# Mutating a minibinder against a bdelloid G domain-containing protein

The target, a G domain-containing protein from Bdelloidea, or possibly one domain of it: MAATTQPLPMTGTNFAFFGITSCGKSTMLNQFLGKPVAATGAGETTTQIQRYDGSGFSLYDIPGKNDEISYFTMEYVAFWKGLTARLVLIMATIKEMTSVFRLLDAINLTYDIVVNKFDQHEEDERDQLKVQIREEINQFGLKGVENIWFVSSKHPQMFDDWLQMVHSLTGRPHKFNNMTRMNTIENNSRTSFFSESQTSTTVSTLAQDQNESEAI

The starting minibinder, 68 residues long: MSEPISNMTLEEAKQAVKEILAEEGYSASDEDLEALAKQLKKFKNLDKKQIFILLSIVANMLGIKLSN

In silico complex, binder last:
């Protein structure tokens, strides 16, 4: 089951971004990278996880909502567990990403909610949106919310949360994703019935090549 | 990291930022070093790897181009 899946052994600092195209995901990736390498306005026809390398970190662009079912395969569970952070981008309501929230909660992973394009709300509407998002989190029973950030990736200096978010992301530990942890086989008996049967060749490929797309 | 940037004077922080960038093959003007150092002094408990990653993203936010 997903709860027994071991994290993909990933080196370094790795952030994944979930979100539909209209939420400004590509603009946010480009802002982190400092250059226009992620396509903006791309439709949900993108079917592959795209990796972009920054200075000392990697970003993963997770395909939009039409591909959310593909996130349930065992190869992606290990990948999600191996990430340094998972960021779920929305604009106005957590209902935009319900399937992603349910999946991450079901496998007991934490994530940040990033309310992007916050500049497009009038100042008096912004306080209302903050209240609304927190009420929706409680109403929907989201369990893995670590942080909520209200930002504009197009105007990152406009809101203090951009710097707070980047500081939070860059300070997170990555201790559980090294190969030494995966190599505790000598400590685990071969009688551990539930962990060996879930490993696939695709998972092993992902562990070796963090610079490439997540193609099988 | 041996010394938190938040505890440094601005001039000490600018020198630390300059040295961190130089280790990665980058340089910046004195004005840009000051802007970067001011932002980094807001944060505590940074390790060396975190400081470089944070610096690169903060430079992008401020519109600073790091030279190499």
């Amino acid at each position: 089951m997903a709860a027994t899946t071991q994290p993909l052994p990933m080196t370094g600092t790795n952030f994944a971004f979930f979100g539909i195209t209209s939420c400004g995901k590509s603009t946010m990736l480009n802002q982190f990278l400092g250059k226009p390498v992620a396509a903006t306005g791309a439709g949900e026809t993108t079917t592959q996880i795209q990796r972009y390398d920054g200075s000392g970190f990697s970003l993963y662009d997770i395909p939009g909502k039409n591909d959310e079912i593909s996130y349930f395969t065992m190869e992606y569970v290990a990948f999600w567990k191996g990430l340094t952070a998972r960021l779920v981008l929305i604009m106005a309501t957590i209902k935009e990403m319900t399937s992603v929230f349910r999946l991450l909660d079901a496998i007991n992973l934490t994530y940040d909610i990033v309310v992007n394009k916050f500049d497009q709300h009038e100042e008096d509407e912004r306080d209302q949106l903050k209240v609304q998002i927190r009420e929706e989190i409680n109403q929907f029973g989201l369990k893995g919310v670590e942080n909520i950030w209200f930002v504009s990736s197009k105007h990152p200096q406009m809101f203090d949360d951009w710097l707070q978010m980047v500081h939070s992301l860059t300070g997170r530990p990555h201790k559980f994703n090294n190969m030494t942890r995966m190599n505790t086989i000598e400590n685990n008996s071969r009688t551990s019935f539930f962990s060996e049967s879930q490993t696939s060749t695709t998972v092993s490929t992902l562990a070796q090549d963090q610079n490439e797309s997540e193609a099988i | 990291m041996s010394e938190p940037i938040s505890n440094m004077t601005l001039e000490e922080a600018k020198q630390a930022v300059k040295e961190i960038l130089a280790e990665e093959g980058y340089s910046a003007s004195d004005e840009d070093l000051e802007a970067l150092a001011k932002q980094l002094k807001k944060f505590k408990n940074l390790d060396k790897k975190q400081i470089f990653i944070l610096l690169s993203i903060v430079a992008n936010m401020l519109g600073i181009k790091l030279s190499n």

The site brought together Phe32, Phe57 and a helical stretch of the target carrying Trp162, Leu163, Val166, His167 and Thr170. The binder laid its third helix across this largely nonpolar surface, with Ile53, Leu54, Ile57 and Met61 facing it, while Phe43 reached in from a loop. Every structure here was computed, and whether binding went up or down was likewise a prediction, never checked by experiment. Each mutant was built on and compared with the best design so far, called the reference.

## Helix 3 and the loop before it

With F43V+M61L, predicted affinity fell. The binder's Phe43 had spanned the target's Leu163 and His167, whereas valine reached only His167. Leu61 still met the target's Pro156 and Trp162, but gave up methionine's contacts with Leu163 and Gln157, including a backbone hydrogen bond to the latter. Both replacements were shorter, and either could have caused the loss.

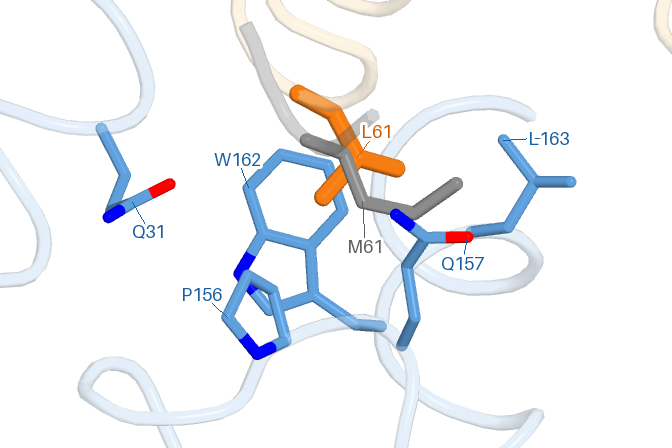
M61L beside the target's Pro156, Gln157 and Trp162, with the old side chain in gray, the new one in orange and target residues in blue. In every panel, a dashed line is a polar contact in that particular model; only those that persist from model to model count as bonds in the text.

S56Y+V58Y was predicted to bind far worse. On helix 3, Ser56 had only grazed the target's Ser55 and Phe57, and Val58 its Leu163. The mutant could not be placed reliably, so there were no new contacts to read, but at least one ring may have lacked room.

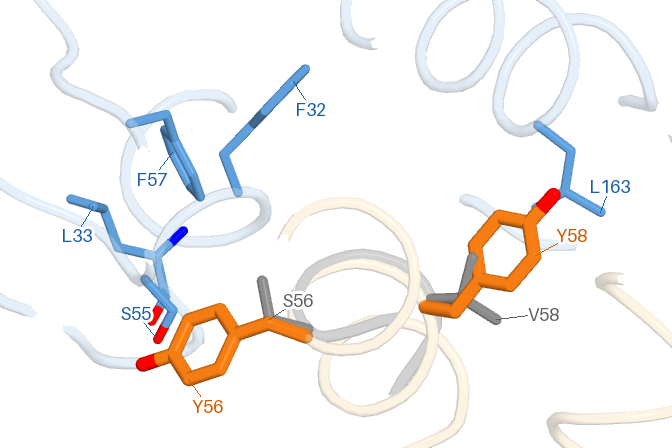
S56Y+V58Y overlaid on the reference pose, near the target's Ser55, Phe57 and Leu163.

M61E made the modelled interaction much weaker. The binder's Met61 had nestled among the target's Pro156, Gln157, Trp162 and Leu163, and with glutamate no dependable binding geometry emerged. The two side chains are similar in length, so the likely problem was burying a charge in mostly nonpolar surroundings.

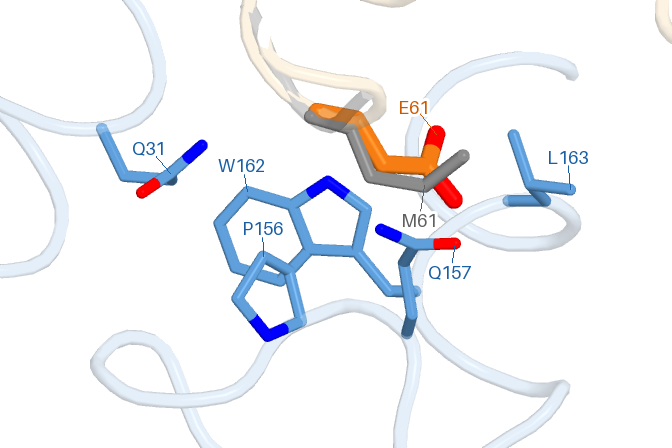
M61E overlaid on the reference pose, among the target's Pro156, Gln157, Trp162 and Leu163.

For I53E, the predicted effect was strongly negative. Earlier in the same helix, Ile53 had covered the target's Thr13, Gly56, Phe57 and Thr170. This mutant's position on the target was also uncertain. A carboxylate there would presumably have had to shed water with little in return.

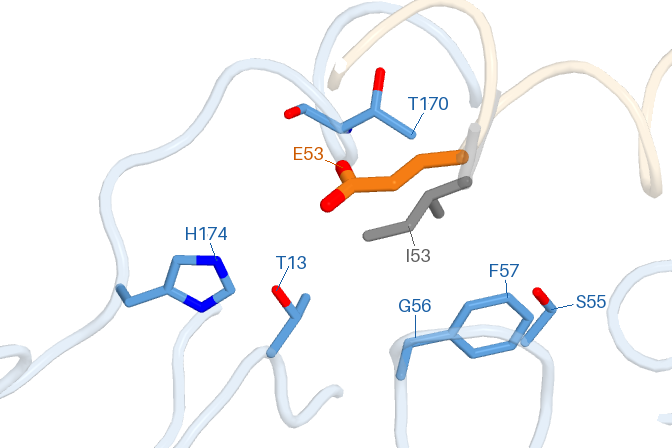
I53E with the target's Thr13, Gly56, Phe57 and Thr170.

I57Y was predicted to weaken binding greatly. The binder's Ile57 had sat in the middle of the site, between the target's Phe32, Phe57 and Val166. Tyrosine gave no convincing docked arrangement, perhaps because its long, rigid side chain did not fit that space. The starting design remained the reference.

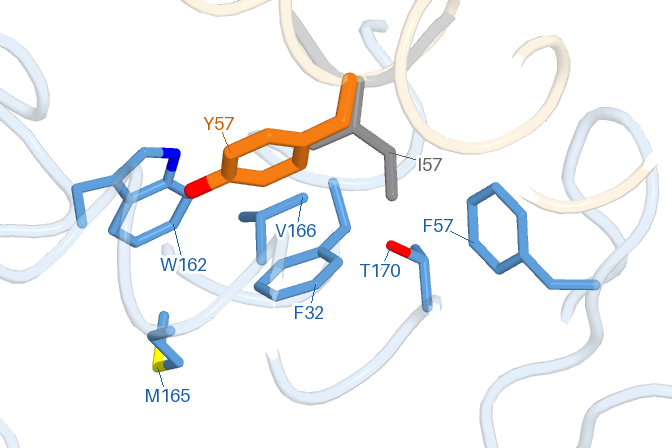
I57Y overlaid on the reference pose, with the target's Phe32, Phe57 and Val166.

## Helix 2 and the rim of the interface

Q39W+K49Y was predicted to bind worse. On helix 2, Trp39 leaned against the target's Leu163, which glutamine had scarcely reached. On helix 3, Tyr49 brushed the target's Asn178, where lysine had had no lasting partner. Meanwhile the binder's Met61 lost the target's Trp162, which may have outweighed these gains, though neither mutation could be singled out.

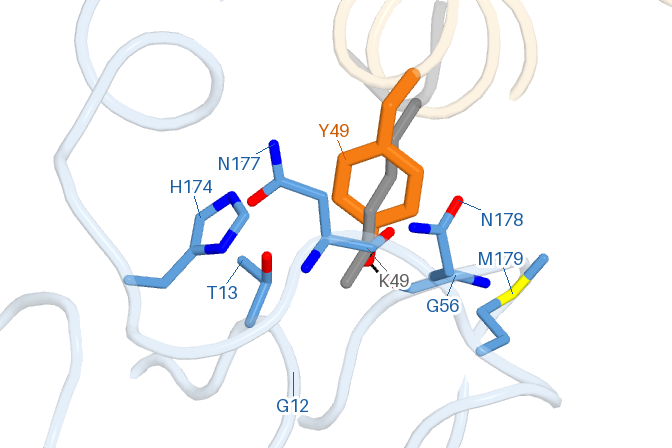
K49Y with the target's His174, Asn177 and Asn178.

With Q39Y alone, predicted affinity rose. Tyrosine turned glutamine's glancing contact with the target's Leu163 into real packing, a plausible benefit of putting a ring beside a leucine. Tryptophan had reached Leu163 too, so that contact was no guarantee of a gain. Q39Y was carried forward.

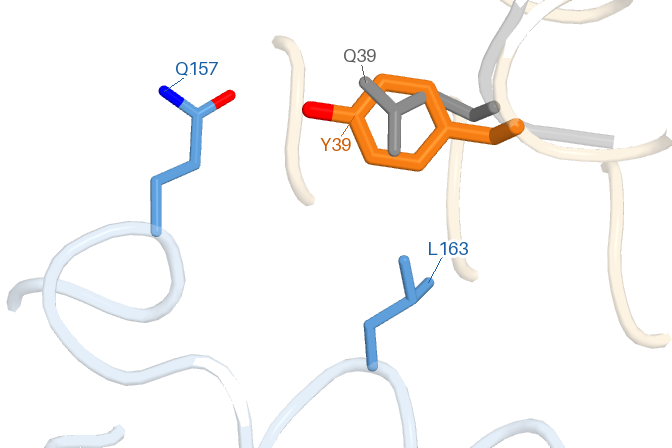
Q39Y beside the target's Gln157 and Leu163.

The modelled interaction got stronger with L46M+S56T. In the binder's loop, Met46 lay against the target's His167 as leucine had, while on helix 3 Thr56 settled onto the target's Ser55, which serine had only skimmed. Hydrogen bonds from the binder's Lys44 and Gln50, to the target's His167 and Thr170 respectively, disappeared. Threonine's extra methyl may have filled a small gap, but its effect was not separated from methionine's. Both mutations joined the reference.

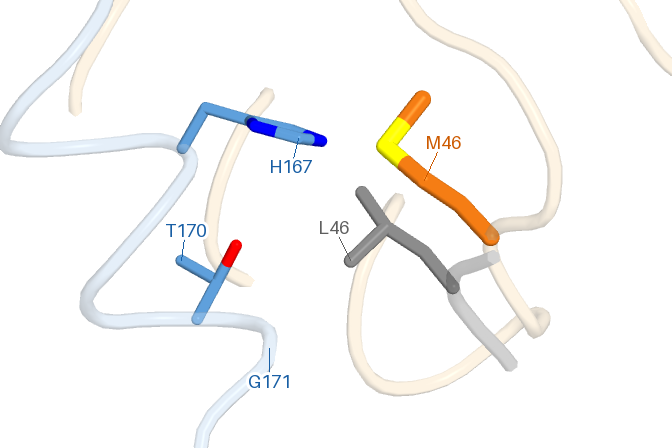
L46M beside the target's His167, Thr170 and Gly171.

Y39S left predicted affinity essentially unchanged. In this reference, Tyr39 both rested on the target's Leu163 and hydrogen-bonded to its Gln157, and serine kept just a trace of the Leu163 contact. Possibly in compensation, the binder's Gln50 gained a hydrogen bond to the backbone of the target's His167, and the Met61 backbone gained one to Gln157. The reference kept Tyr39.

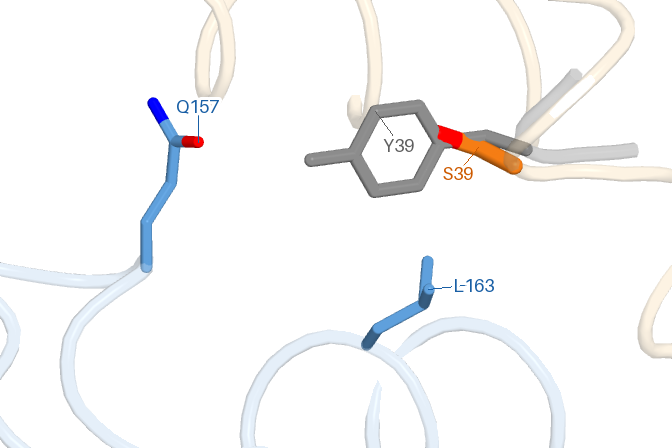
Y39S beside the target's Gln157 and Leu163.

## The central face of helix 3 and nearby loops

The predicted effect of F43T+I53Q was negative. Phe43 had been touching the target's Leu163, Gln164 and His167, and threonine held none of them steadily. Gln53 kept isoleucine's neighbours and added hydrogen bonds to the target's Thr13 and Gly56 backbone. However, the binder shifted, and its Tyr39 and Asn60 lost hydrogen bonds. The new polar contacts apparently did not make up for the losses.

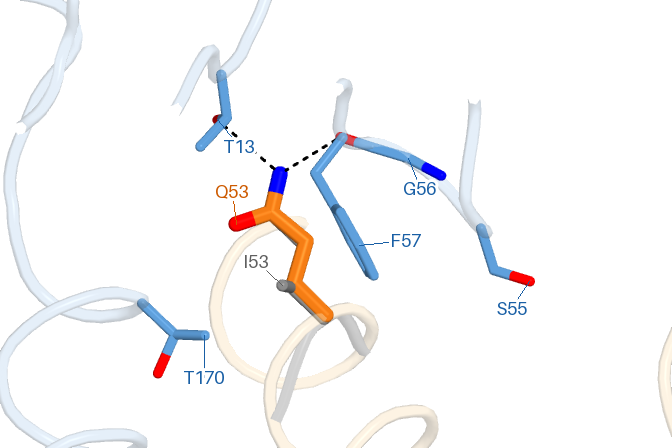
I53Q with the target's Thr13, Gly56, Phe57 and Thr170.

I53V was predicted to weaken binding. Valine, one carbon smaller, still met the target's Gly56, Phe57 and Thr170. But the binder moved: Phe43 left the target's Gln164, Met46 left its His167, and Asn60 lost a hydrogen bond to its Gln31. Isoleucine's full bulk may have helped set how the helix sat.

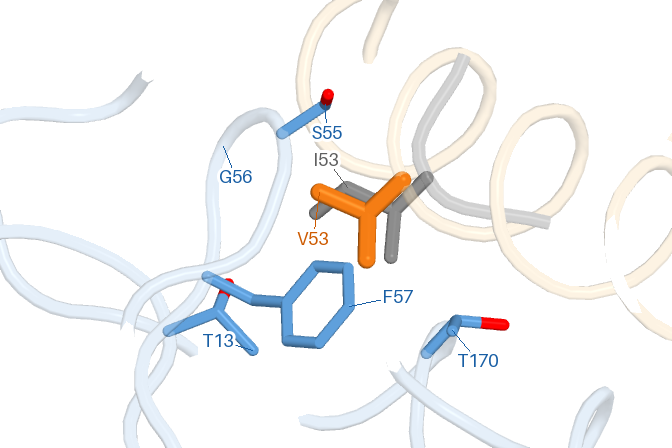
I53V with the target's Gly56, Phe57 and Thr170.

Predicted affinity fell with Y26W+L54G. In a binder loop, Trp26 lost tyrosine's faint contact with the target's Ser55. Leu54 had rested on the target's Val166 and His167, whereas glycine hardly reached Val166 and Thr170, and the binder's Phe43 came away from Leu163 and Gln164. Glycine removes packing and tends to destabilize helices, making it the likelier cause, although it was not tested alone.

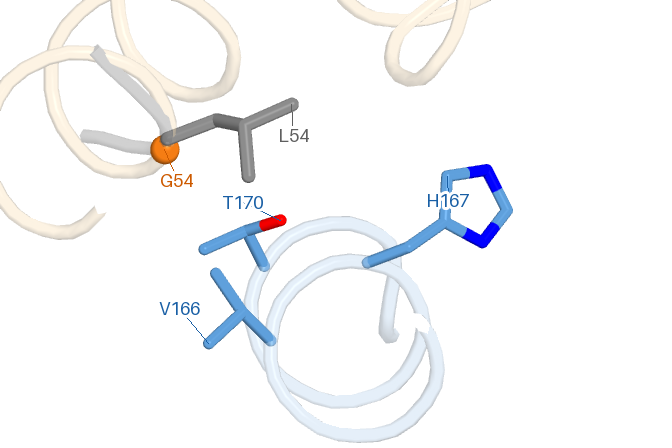
L54G opposite the target's Val166, His167 and Thr170.

I57Q+N60Y was predicted to bind much worse. Gln57 hydrogen-bonded to the target's Trp162 and the backbone of Gln31 and Phe32, but lost isoleucine's contact with the target's Phe57. Tyr60 lay along the target's Gln31, Gly34 and Lys35, without asparagine's hydrogen bonds to Gln31, Phe32 and Leu33. The binder also shifted. A polar group in the nonpolar centre and a ring in place of a backbone-binding amide could each have been costly.

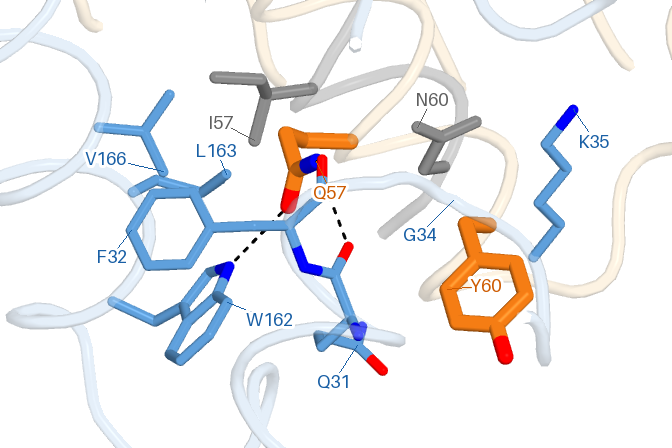
I57Q+N60Y with the target's Gln31, Phe32, Gly34, Lys35 and Trp162.

When I57Y was repeated on the current reference, predicted affinity fell sharply. Tyr57 kept the target's Phe32 and Val166 and hydrogen-bonded to the Phe32 backbone, but like glutamine it lost the target's Phe57. The binder was displaced, and its Tyr39, Gln50 and Phe52 all lost contacts. Shape seemed to matter more here than an added hydrogen bond.

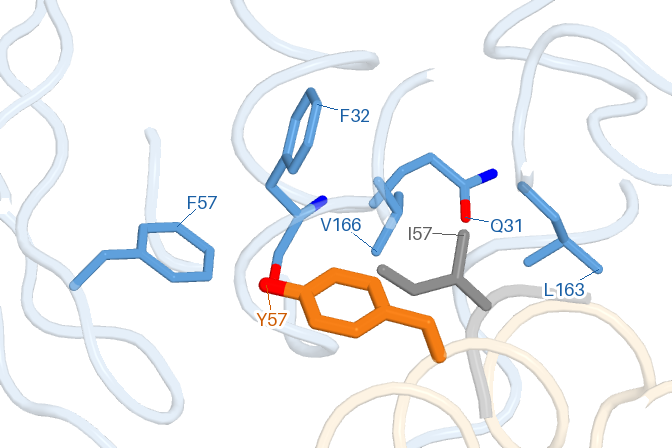
I57Y with the target's Phe32, Phe57 and Val166.

## The edge by the target's Gln157

Y39Q, which restored the original helix 2 residue, was predicted to strengthen binding. Glutamine gave up tyrosine's hydrogen bond to the target's Gln157 and most of its contact with Leu163. In exchange, the binder's Met61 backbone bonded to Gln157, and its Gln50 to the backbone of the target's His167. Serine had gained the same bonds without a predicted benefit, so the contacts did not fully explain the result. The preference at position 39 had apparently reversed once L46M+S56T was present, and this mutant became the reference.

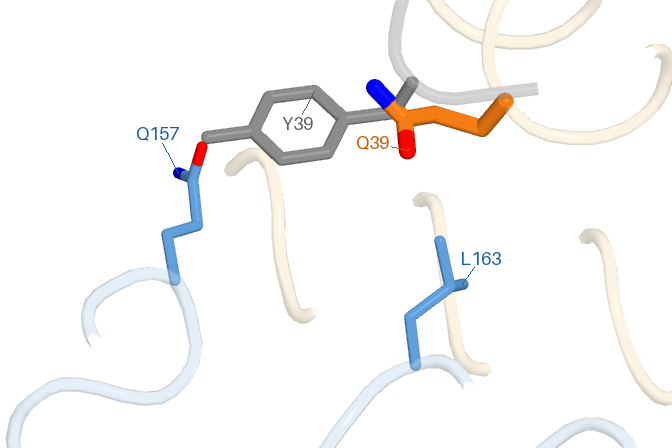
Y39Q beside the target's Gln157 and Leu163.

## The whole interface

That last reference was the best design overall. It differed from the start only by L46M+S56T, had a confidently modelled interface, and was predicted to bind far better than the starting design.

Its sequence: MSEPISNMTLEEAKQAVKEILAEEGYSASDEDLEALAKQLKKFKNMDKKQIFILLTIVANMLGIKLSN

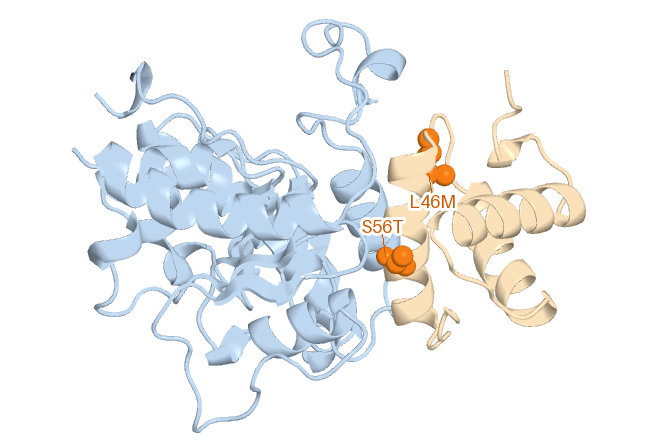
The final complex, with the target in pale blue, the binder in pale orange and the side chains changed by L46M+S56T as orange spheres.

Against this target, the predictions favored a helix with a closely fitted nonpolar face. That meant Ile57 against the target's Phe32, Phe57 and Val166; Ile53 over its Gly56, Phe57 and Thr170; and Met61 beside its Pro156 and Trp162. They also favored keeping the binder's Leu54 and aromatic Phe43 by the target's His167, and Asn60 as a small amide partner for the target backbone, though that evidence came only from paired mutations.

At the rim, the predictions favored a flexible Met46 together with a compact Thr56, and in their company glutamine over tyrosine or serine at binder position 39. They argued against a negative charge at binder positions 53 or 61, a smaller side chain at 53 and tyrosine at 57, as well as tyrosines at 56 and 58 together. Preserving the snug nonpolar centre was consistently favored over adding hydrogen bonds within it.